# Fitting a helical minibinder to a mixed protein surface

A surface that mixes hydrophobic and charged side chains poses a double problem: a binder must shield the nonpolar groups from water while leaving the polar ones solvated or suitably paired. The largely helical site considered here, on a transglycosylase SLT domain-containing protein from Acetobacteraceae, is such a surface. Every structure and binding outcome below is a model's prediction, not a measurement.

Target sequence: MKIANDYGLDVGQLKHVIITPALKSLGLDGEAAVNLVTGTALAESHARYVQQINGPALGLWQMEPATHKDIWQNYLHYKPDLVAKLTFIMNGQERESQLMHNLAYGAALCRILYLRSKEPLPDAKDAVALSAYHKQVYNTQLGKANPQTNIPHFAAAIAA

Starting minibinder, 77 residues: PSKEEIEKLKEILEEMEEASEKGDQKEVVRLARIFGSRNGILWLAETLEESLEETPDSDADMKWFIEVAKNYIKQLE

Backbone model:
């Protein structure tokens, strides 16, 4: 993708080398899930920033510490099978800081946040629907994301 | 890991289940730390310890750890 050169990482490598294996190890892969998680990293940080410049968000998926803590306390606490799979991604490291330096963990937590939603995943190749889903579930009403301006990010994720 | 290592983890798991059924929180924590240390996931046992310090004798927390350990062993097999 030569026009979308604001991305830090090569999108194909991010999608296929990092995100796909991470989601597969959780049993939570699939074309729609991979495209959604890839596009989310592009929309949230341009796959460039592992720490929010003027705020608390962490990693390529810009997850806030409060959200990360909530996932563990109120979702993962009831999902021991999923926690066991996560331990292989984490390799025994501290949980929160891995959002910044363990890309597989960041991808995994992004996927798990979407998994909490009752809303079914959109079509894998519908960039408009994927962008809207990101706004609805990940970057909610209080977030600043504009789903219209994010559509090219999800198109890039699909095309990678 | 080897078949011998997996069998040792299963033995630790069985001992944890027995201790949990007896309500022996100290023994469950001791075994959880051994399990975690052998697998490089000591933080998981420390999470159990912290939860039990806040809510002593929590059957739910001990069962949570045991179920995580059970699923962890399945991933190794």
């Amino acid at each position: 993708m030569k026009i979308a050169n604001d991305y830090g990482l090569d999108v194909g490598q991010l999608k296929h080398v990092i995100i796909t294996p991470a989601l597969k190890s959780l049993g939570l892969d699939g074309e729609a899930a991979v495209n959604l998680v890839t596009g989310t990293a592009l929309a949230e940080s341009h796959a460039r920033y592992v720490q929010q410049i003027n705020g608390p968000a962490l990693g390529l998926w810009q997850m806030e510490p409060a959200t990360h803590k909530d996932i563990w306390q109120n979702y993962l606490h009831y999902k021991p099978d999923l926690v066991a799979k996560l331990t292989f991604i984490m390799n025994g490291q501290e949980r929160e800081s891995q959002l910044m330096h363990n890309l597989a963990y960041g991808a995994a937590l992004c996927r798990i946040l979407y998994l909490r939603s009752k809303e079914p995943l959109p079509d894998a190749k519908d960039a408009v629907a994927l962008s809207a889903y990101h706004k609805q579930v990940y970057n909610t009403q209080l977030g600043k994301a504009n789903p219209q301006t994010n559509i090219p990010h999800f198109a890039a994720a699909i095309a990678a | 890991p080897s078949k011998e290592e997996i069998e040792k983890l299963k033995e630790i798991l069985e001992e944890m289940e027995e201790a949990s059924e007896k309500g022996d929180q100290k023994e469950v924590v001791r075994l959880a730390r051994i399990f975690g240390s052998r697998n490089g996931i000591l933080w998981l046992a420390e999470t159990l310890e912290e939860s039990l310090e806040e809510t002593p004798d929590s059957d739910a927390d001990m069962k949570w750890f045991i179920e995580v350990a059970k699923n962890y062993i399945k991933q190794l097999e």

At the start, binder helix 3 places W43 against target W72, T87, M90, G92 and R95. Binder helix 4 runs along the site, from W64 beside target H77 and V83 to Y72, Q75 and L76 around target F88. Each step alters the best design so far, and its substitutions carry forward only if they improve on it.

## Step 1: L44I

With L44I, the model finds the design less likely to bind. Binder L44, on helix 3, only grazes target V83, and the variant cannot be placed reliably on the target. Isoleucine branches close to the backbone and may fit the helix less well, but the contacts offer no explanation. L44 stays.

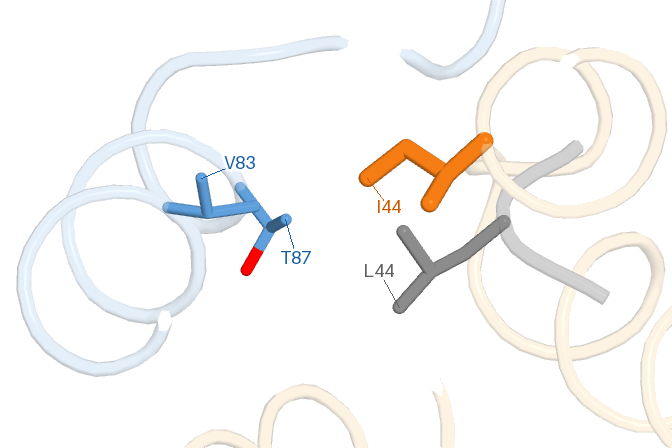
L44I near target V83 and T87, with the old side chain in gray, the new one in orange and target residues in blue. In every panel, a dashed line is a polar contact in that particular model; the text goes by what most predictions agree on, which may be fewer bonds.

## Step 2: S51F

S51F makes binding far more likely, by the model. Serine at this helix 3 position has no consistent partner, whereas phenylalanine lies against target W72, Q73 and H77, probably covering surface that serine cannot reach. Nearby, binder W43 gains a hydrogen bond to the backbone of target N91, and binder T47 now meets target W72 and hydrogen-bonds to R95. F51 is carried forward.

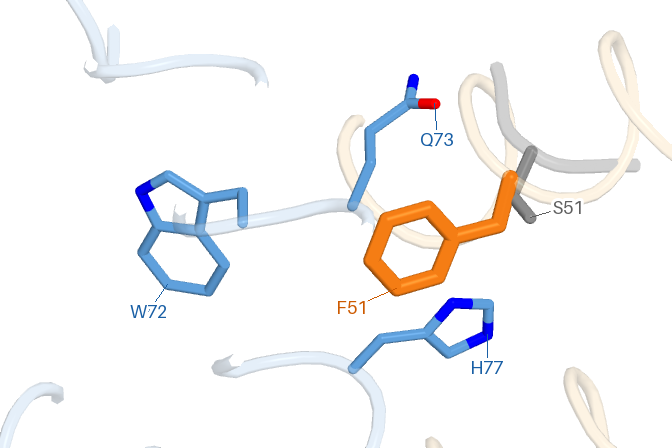
S51F beside target W72, Q73 and H77, with the old binder superimposed on the new pose.

## Step 3: E50D

The E50D variant is predicted to be less likely to bind. From helix 3, binder E50 forms salt bridges with target K69 and R95, while aspartate keeps only the one to R95. The charge is unchanged, so the likely cause is reach: aspartate is shorter by a methylene group. E50 is retained.

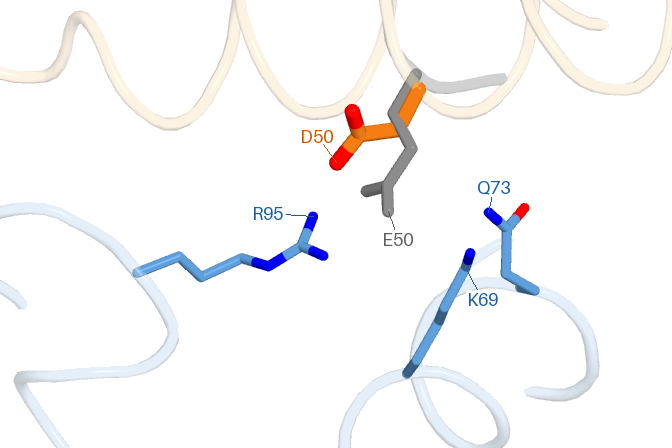
E50D with target K69, Q73 and R95.

## Step 4: W64L and Q75L

Together, W64L and Q75L on helix 4 leave the design far less likely to bind in the model. Binder W64 rests against target H77, P80 and V83 and hydrogen-bonds to the target backbone at L76 and H77. Leucine loses those bonds and the V83 contact. Binder L75 still meets target F88 but lacks glutamine's bond to the A84 backbone. Either loss could matter, and neither substitution is kept.

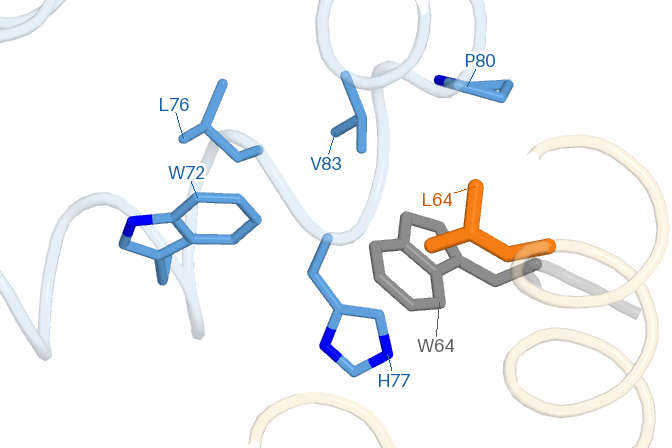
W64L among target W72, L76, H77, P80 and V83.

## Step 5: W64R

The model rates W64R far less likely to bind. Arginine lies against target Y78, giving up tryptophan's backbone hydrogen bonds and its contacts with target H77, P80 and V83. Binder F51 also loses touch with target Q73. A flexible, charged chain seems a poor replacement for a broad, rigid ring on this partly nonpolar patch, and W64 stays.

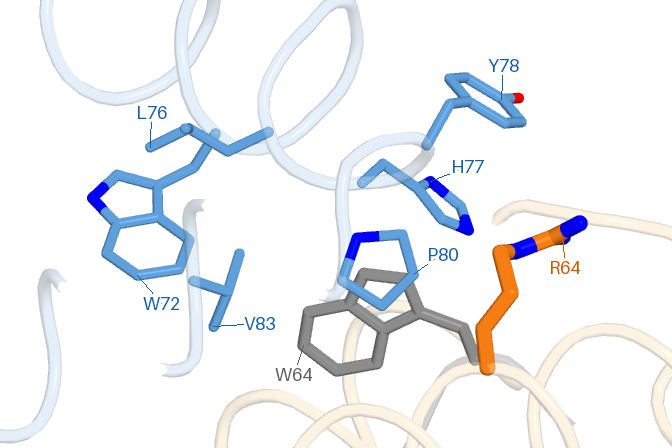
W64R with target L76, H77, Y78, P80 and V83.

## Step 6: I41T and N71I

Combining I41T with N71I makes predicted binding less likely. In a binder loop, I41 contacts target T87, which the smaller threonine does not reliably reach. On helix 4, I71 trades asparagine's hydrogen bond to target D81 for packing against P80, D81 and A84. Binder W64 also loses target P80, and binder Q75 its bond to the target A84 backbone. The two effects cannot be separated, and both substitutions are dropped.

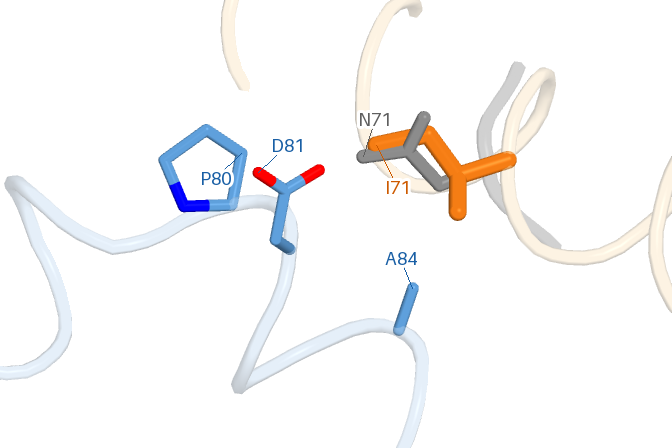
N71I beside target P80, D81 and A84.

## Step 7: W64V

W64V gives a design far less likely to bind, by the model. Valine only brushes target H77 and P80, with no contact to V83 and no hydrogen bonds to the target backbone. It is hydrophobic but apparently much too short to fill the space that tryptophan occupies. The best design so far is unchanged.

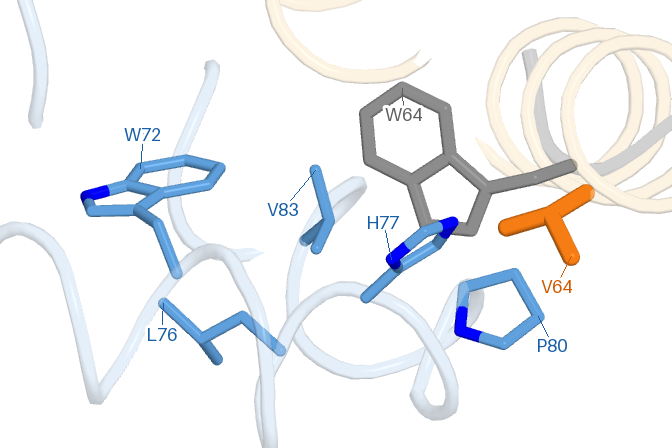
W64V facing target W72, L76, H77, P80 and V83.

## Step 8: E50R and E54K

After the charge reversals E50R and E54K on helix 3, the model judges binding far less likely. The salt bridges from binder E50 to target K69 and R95 disappear, and R50 brings a positive charge close to R95. Binder residue 54 only skims target Q73 in either form, while binder Q75 loses its backbone bond to target A84. Repulsion at position 50 is a plausible cause, though it is not isolated here. Both glutamates stay.

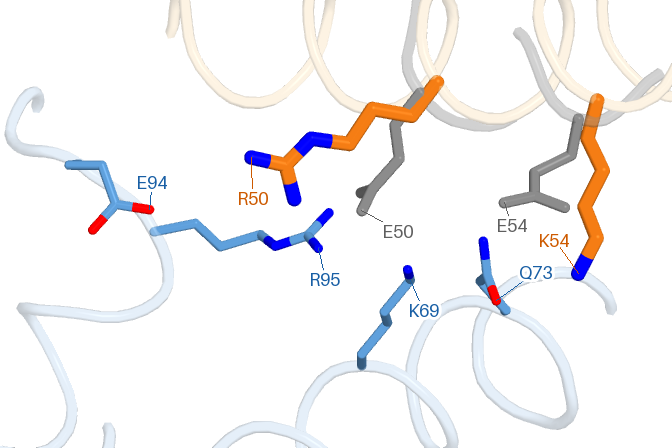
E50R and E54K with target K69, Q73, E94 and R95.

## Step 9: W64H

With W64H, the design is computed to be far less likely to bind. Histidine preserves contact with target H77 and P80 and the hydrogen bond to the H77 backbone, but misses target V83 and the L76 backbone. Elsewhere, binder E54 gains a bond to target Q73, and binder Q75 loses its bond to target A84. Every replacement for W64 has lost the target L76 and V83 contacts, suggesting that the full span of the indole matters. W64 is kept.

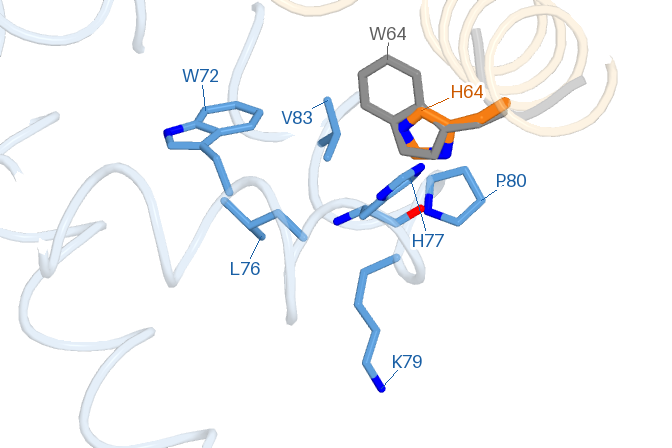
W64H amid target L76, H77, K79, P80 and V83.

## Step 10: F51I

By the model, F51I makes the design far less likely to bind. Phenylalanine covers target W72, Q73 and H77, but the isoleucine variant has no dependable placement from which to read new contacts. Hydrophobicity alone appears insufficient, perhaps because a flat ring suits these aromatic neighbors better than a branched chain does. F51 remains.

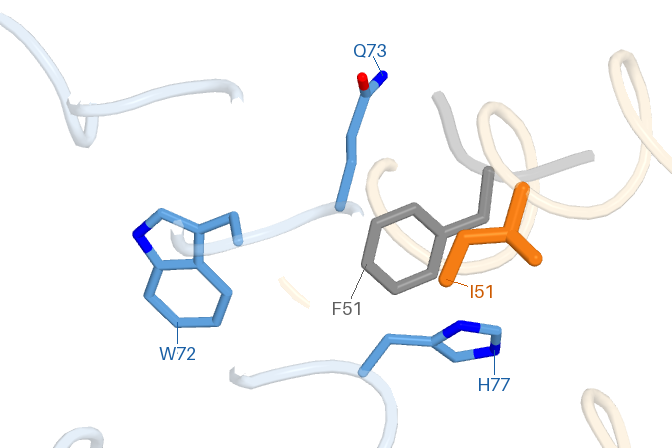
F51I next to target W72, Q73 and H77.

## Step 11: A60H and Q75M

The helix 4 pair A60H and Q75M makes the design more likely to bind in the model. Binder A60 has no lasting contact, whereas H60 lies against target H77 and Y78 and hydrogen-bonds to the H77 backbone. Binder M75 gives up glutamine's bond to the target A84 backbone but settles against A84, K85 and F88. Broader coverage at both ends of the helix may explain the gain, although neither substitution can be credited alone. Both are carried forward.

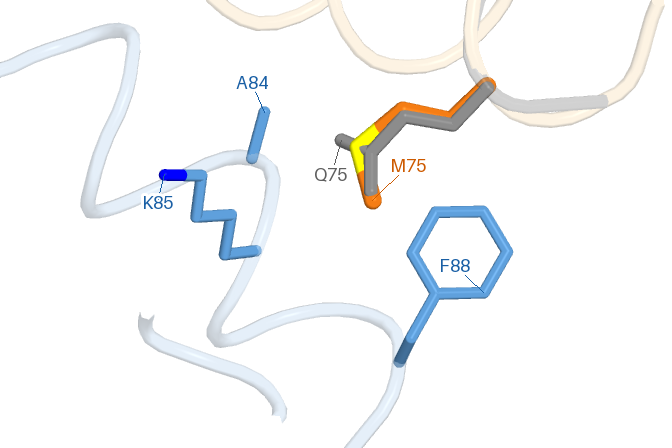
Q75M alongside target A84, K85 and F88.

## Step 12: V68Y

V68Y lowers the predicted likelihood of binding. In the middle of helix 4, valine fits against target P80, V83 and A84. Tyrosine leaves P80 and extends to target T87, where it forms a hydrogen bond. Binder L42 gains a backbone bond with target G92 and binder W43 reaches target V83, but binder N71 loses its bond to target D81. The larger ring may shift an already snug fit, outweighing the new contacts. V68 stays.

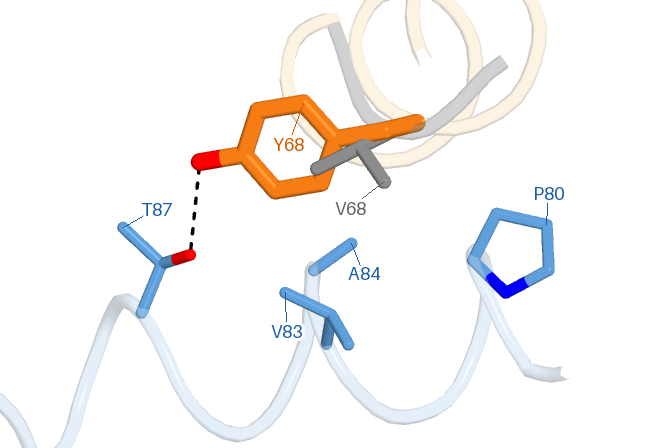
V68Y with target P80, V83, A84 and T87.

## Step 13: L44F and D61G

A design carrying L44F and D61G is less likely to bind, by the model. Binder F44 reaches target T87, while G61 on helix 4 loses aspartate's hydrogen bond to target H77. Binder E46 gains a salt bridge to target R95 as binder T47 loses its hydrogen bond there, and binder F51 separates from target W72 and Q73. The added bulk or glycine's flexibility could be unsettling the interface. Neither substitution is kept.

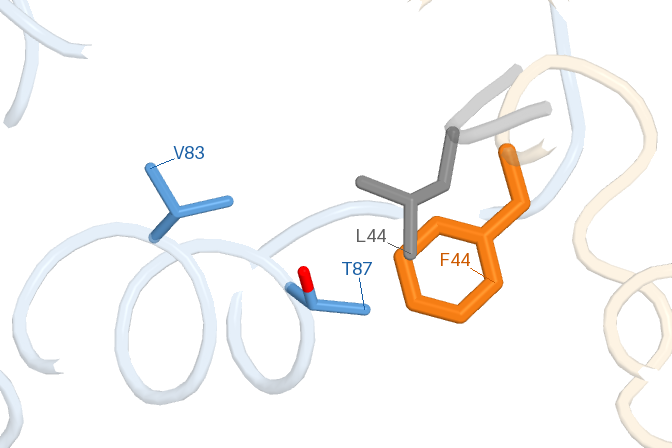
L44F near target V83 and T87.

## Step 14: F51N and L76W

The model considers binding far less likely with F51N and L76W. Asparagine makes only glancing contact with target H77 and leaves W72 and Q73. At the end of binder helix 4, W76 meets target F88, as leucine does. New contacts from binder T47, E54 and D61 do not compensate. Loss of the ring at position 51 is the likelier cause, given step 10, but L76W is not tested alone. Both are discarded.

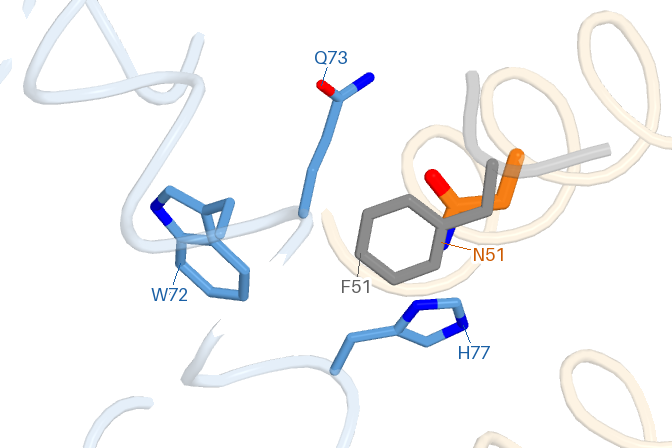
F51N opposite target W72, Q73 and H77.

## Step 15: E67R

E67R leaves the design about as likely to bind as before, by the model. Either side chain at this helix 4 position touches target P80, and arginine turns a close approach of like charges into a salt bridge with target D81. However, binder H60 loses its bond to the target H77 backbone. The changes may cancel, or the salt bridge may be worth little in competition with water. E67 is retained.

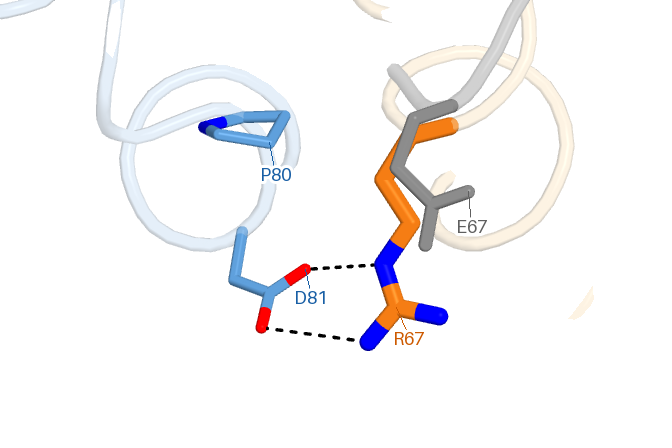
E67R beside target P80 and D81.

## Step 16: E50P and F51Y

Introducing E50P and F51Y makes modelled binding far less likely. Proline abandons the salt bridge to target R95, and tyrosine keeps target H77 but not W72 or Q73. The contacts that binder W43 and T47 gained in step 2 also vanish. Proline lacks a backbone amide hydrogen and may distort helix 3, so this result says little about tyrosine by itself. E50 and F51 stay.

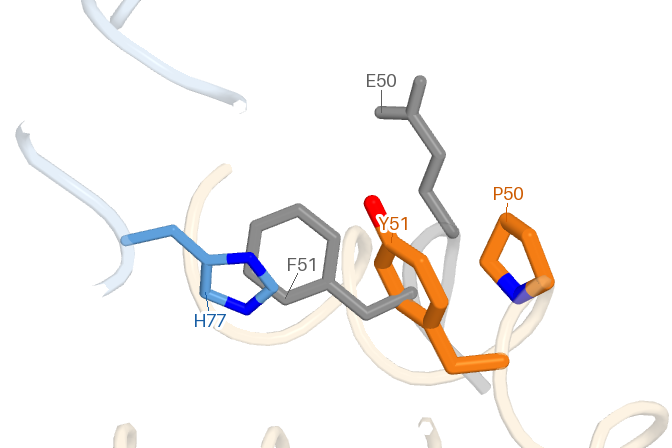
F51Y and E50P near target H77, with the old binder superimposed on the new pose.

## Step 17: F51S and M75Q

F51S and M75Q restore two starting residues, and the model finds the result far less likely to bind. Serine hydrogen-bonds to target H77 in place of the ring's broad contact, while glutamine keeps target K85 and F88 but loses A84. Binder D61 and W64 lose their bonds to target H77, although binder E54 gains one to target Q73. Step 2 suggests that position 51 accounts for much of the drop. F51 and M75 remain.

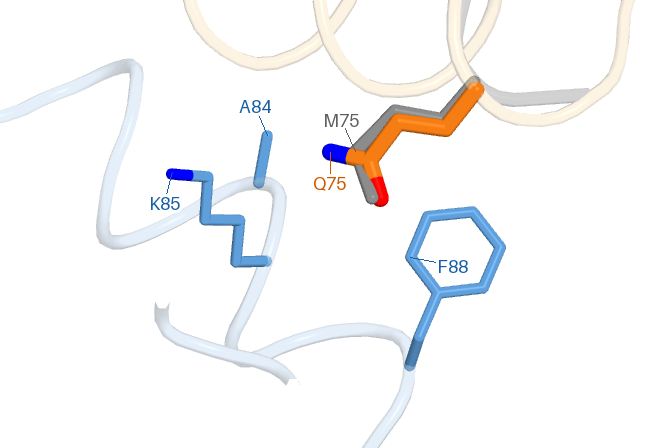
M75Q with target A84, K85 and F88.

## Step 18: W43I and E50Q

With W43I and E50Q on helix 3, binding is predicted to be far less likely. Isoleucine contacts target M90 and the stretch from G92 to R95, but loses tryptophan's hold on W72, T87 and the N91 backbone. Glutamine reduces the salt bridge with target R95 to a hydrogen bond. Binder L44 picks up target T87, while binder W64 loses its bond to target H77 and binder V68 leaves target A84. Lost ring area and lost charge may both contribute, and neither substitution is kept.

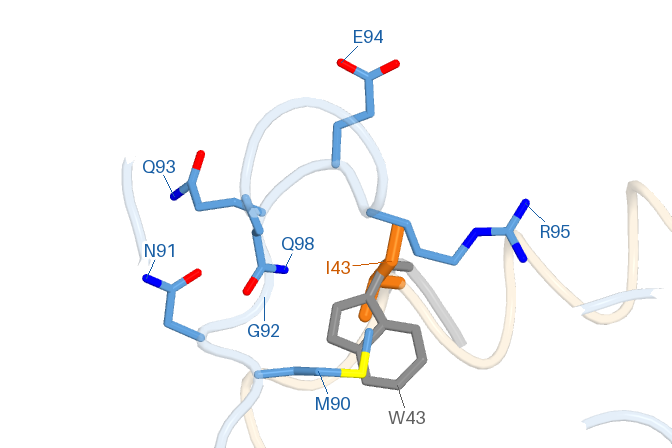
W43I beside target M90, N91, G92, Q93, E94 and R95.

## Step 19: P56D and M75Y

P56D and M75Y together make the design more likely to bind, by the model. Binder Y75 preserves methionine's contacts with target A84, K85 and F88 and adds a hydrogen bond to D81. Position 56, in a binder loop, has no stable target contact in either form. Binder E50 and E54 gain bonds to target Q73 and binder T55 meets target H77, while binder W64 and N71 lose their bonds to target H77 and D81, respectively. Tyrosine offers the more direct explanation, but removing proline could also help by reshaping the loop. Both are kept.

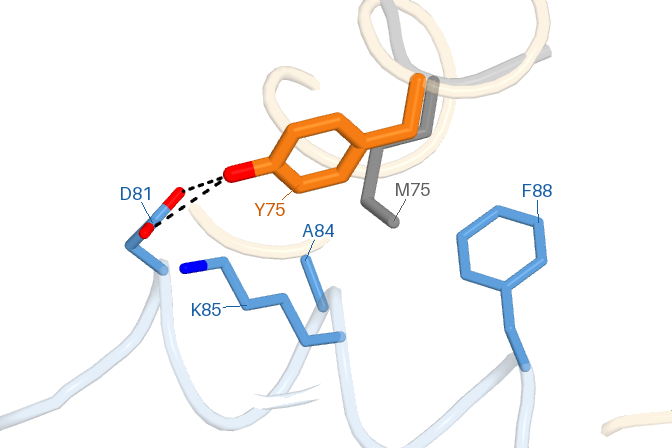
M75Y among target D81, A84, K85 and F88.

## The resulting design

The best design overall carries S51F, P56D, A60H and Q75Y relative to the start, and the model rates it far more likely to bind, with a confidently predicted interface.

Final sequence: PSKEEIEKLKEILEEMEEASEKGDQKEVVRLARIFGSRNGILWLAETLEEFLEETDDSDHDMKWFIEVAKNYIKYLE

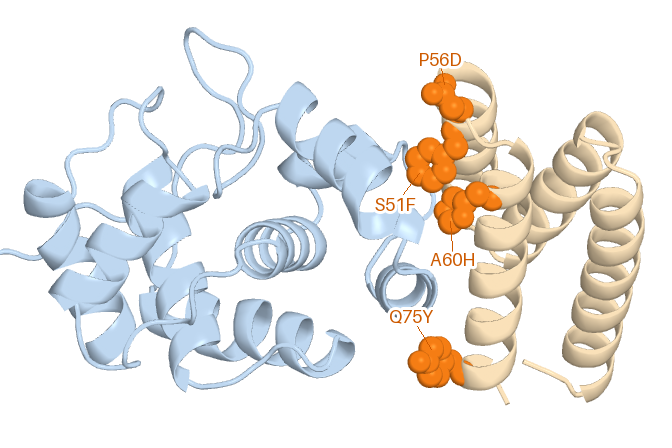
The whole final complex, with the target in pale blue, the binder in pale orange and side chains that differ from the start as orange spheres.

## What this target wants from a binder

The predictions favor large aromatic side chains on two binder helices. The clearest cases are phenylalanine at 51, covering target W72, Q73 and H77, and tryptophan at 64, spanning target H77, P80 and V83 while bonding to the target backbone. Tryptophan at 43 links target W72, T87, M90 and R95, although its only replacement comes paired with another substitution.

Around these rings, the model prefers glutamate at binder position 50, with the charge and length to suit target K69 and R95, and a compact valine at 68 against target P80, V83 and A84. Histidine at 60, near target H77 and Y78, and tyrosine at 75, between target D81 and F88, extend the interface, though each is supported only as part of a pair.

The predictions argue against smaller or nonaromatic residues at binder positions 51 and 64, a shorter acid at 50, isoleucine at 44 and the bulk of tyrosine at 68. Paired substitutions also caution against positive charge or proline at 50. An added hydrogen bond or salt bridge does not by itself make predicted binding more likely, so each should be weighed against the contacts it displaces.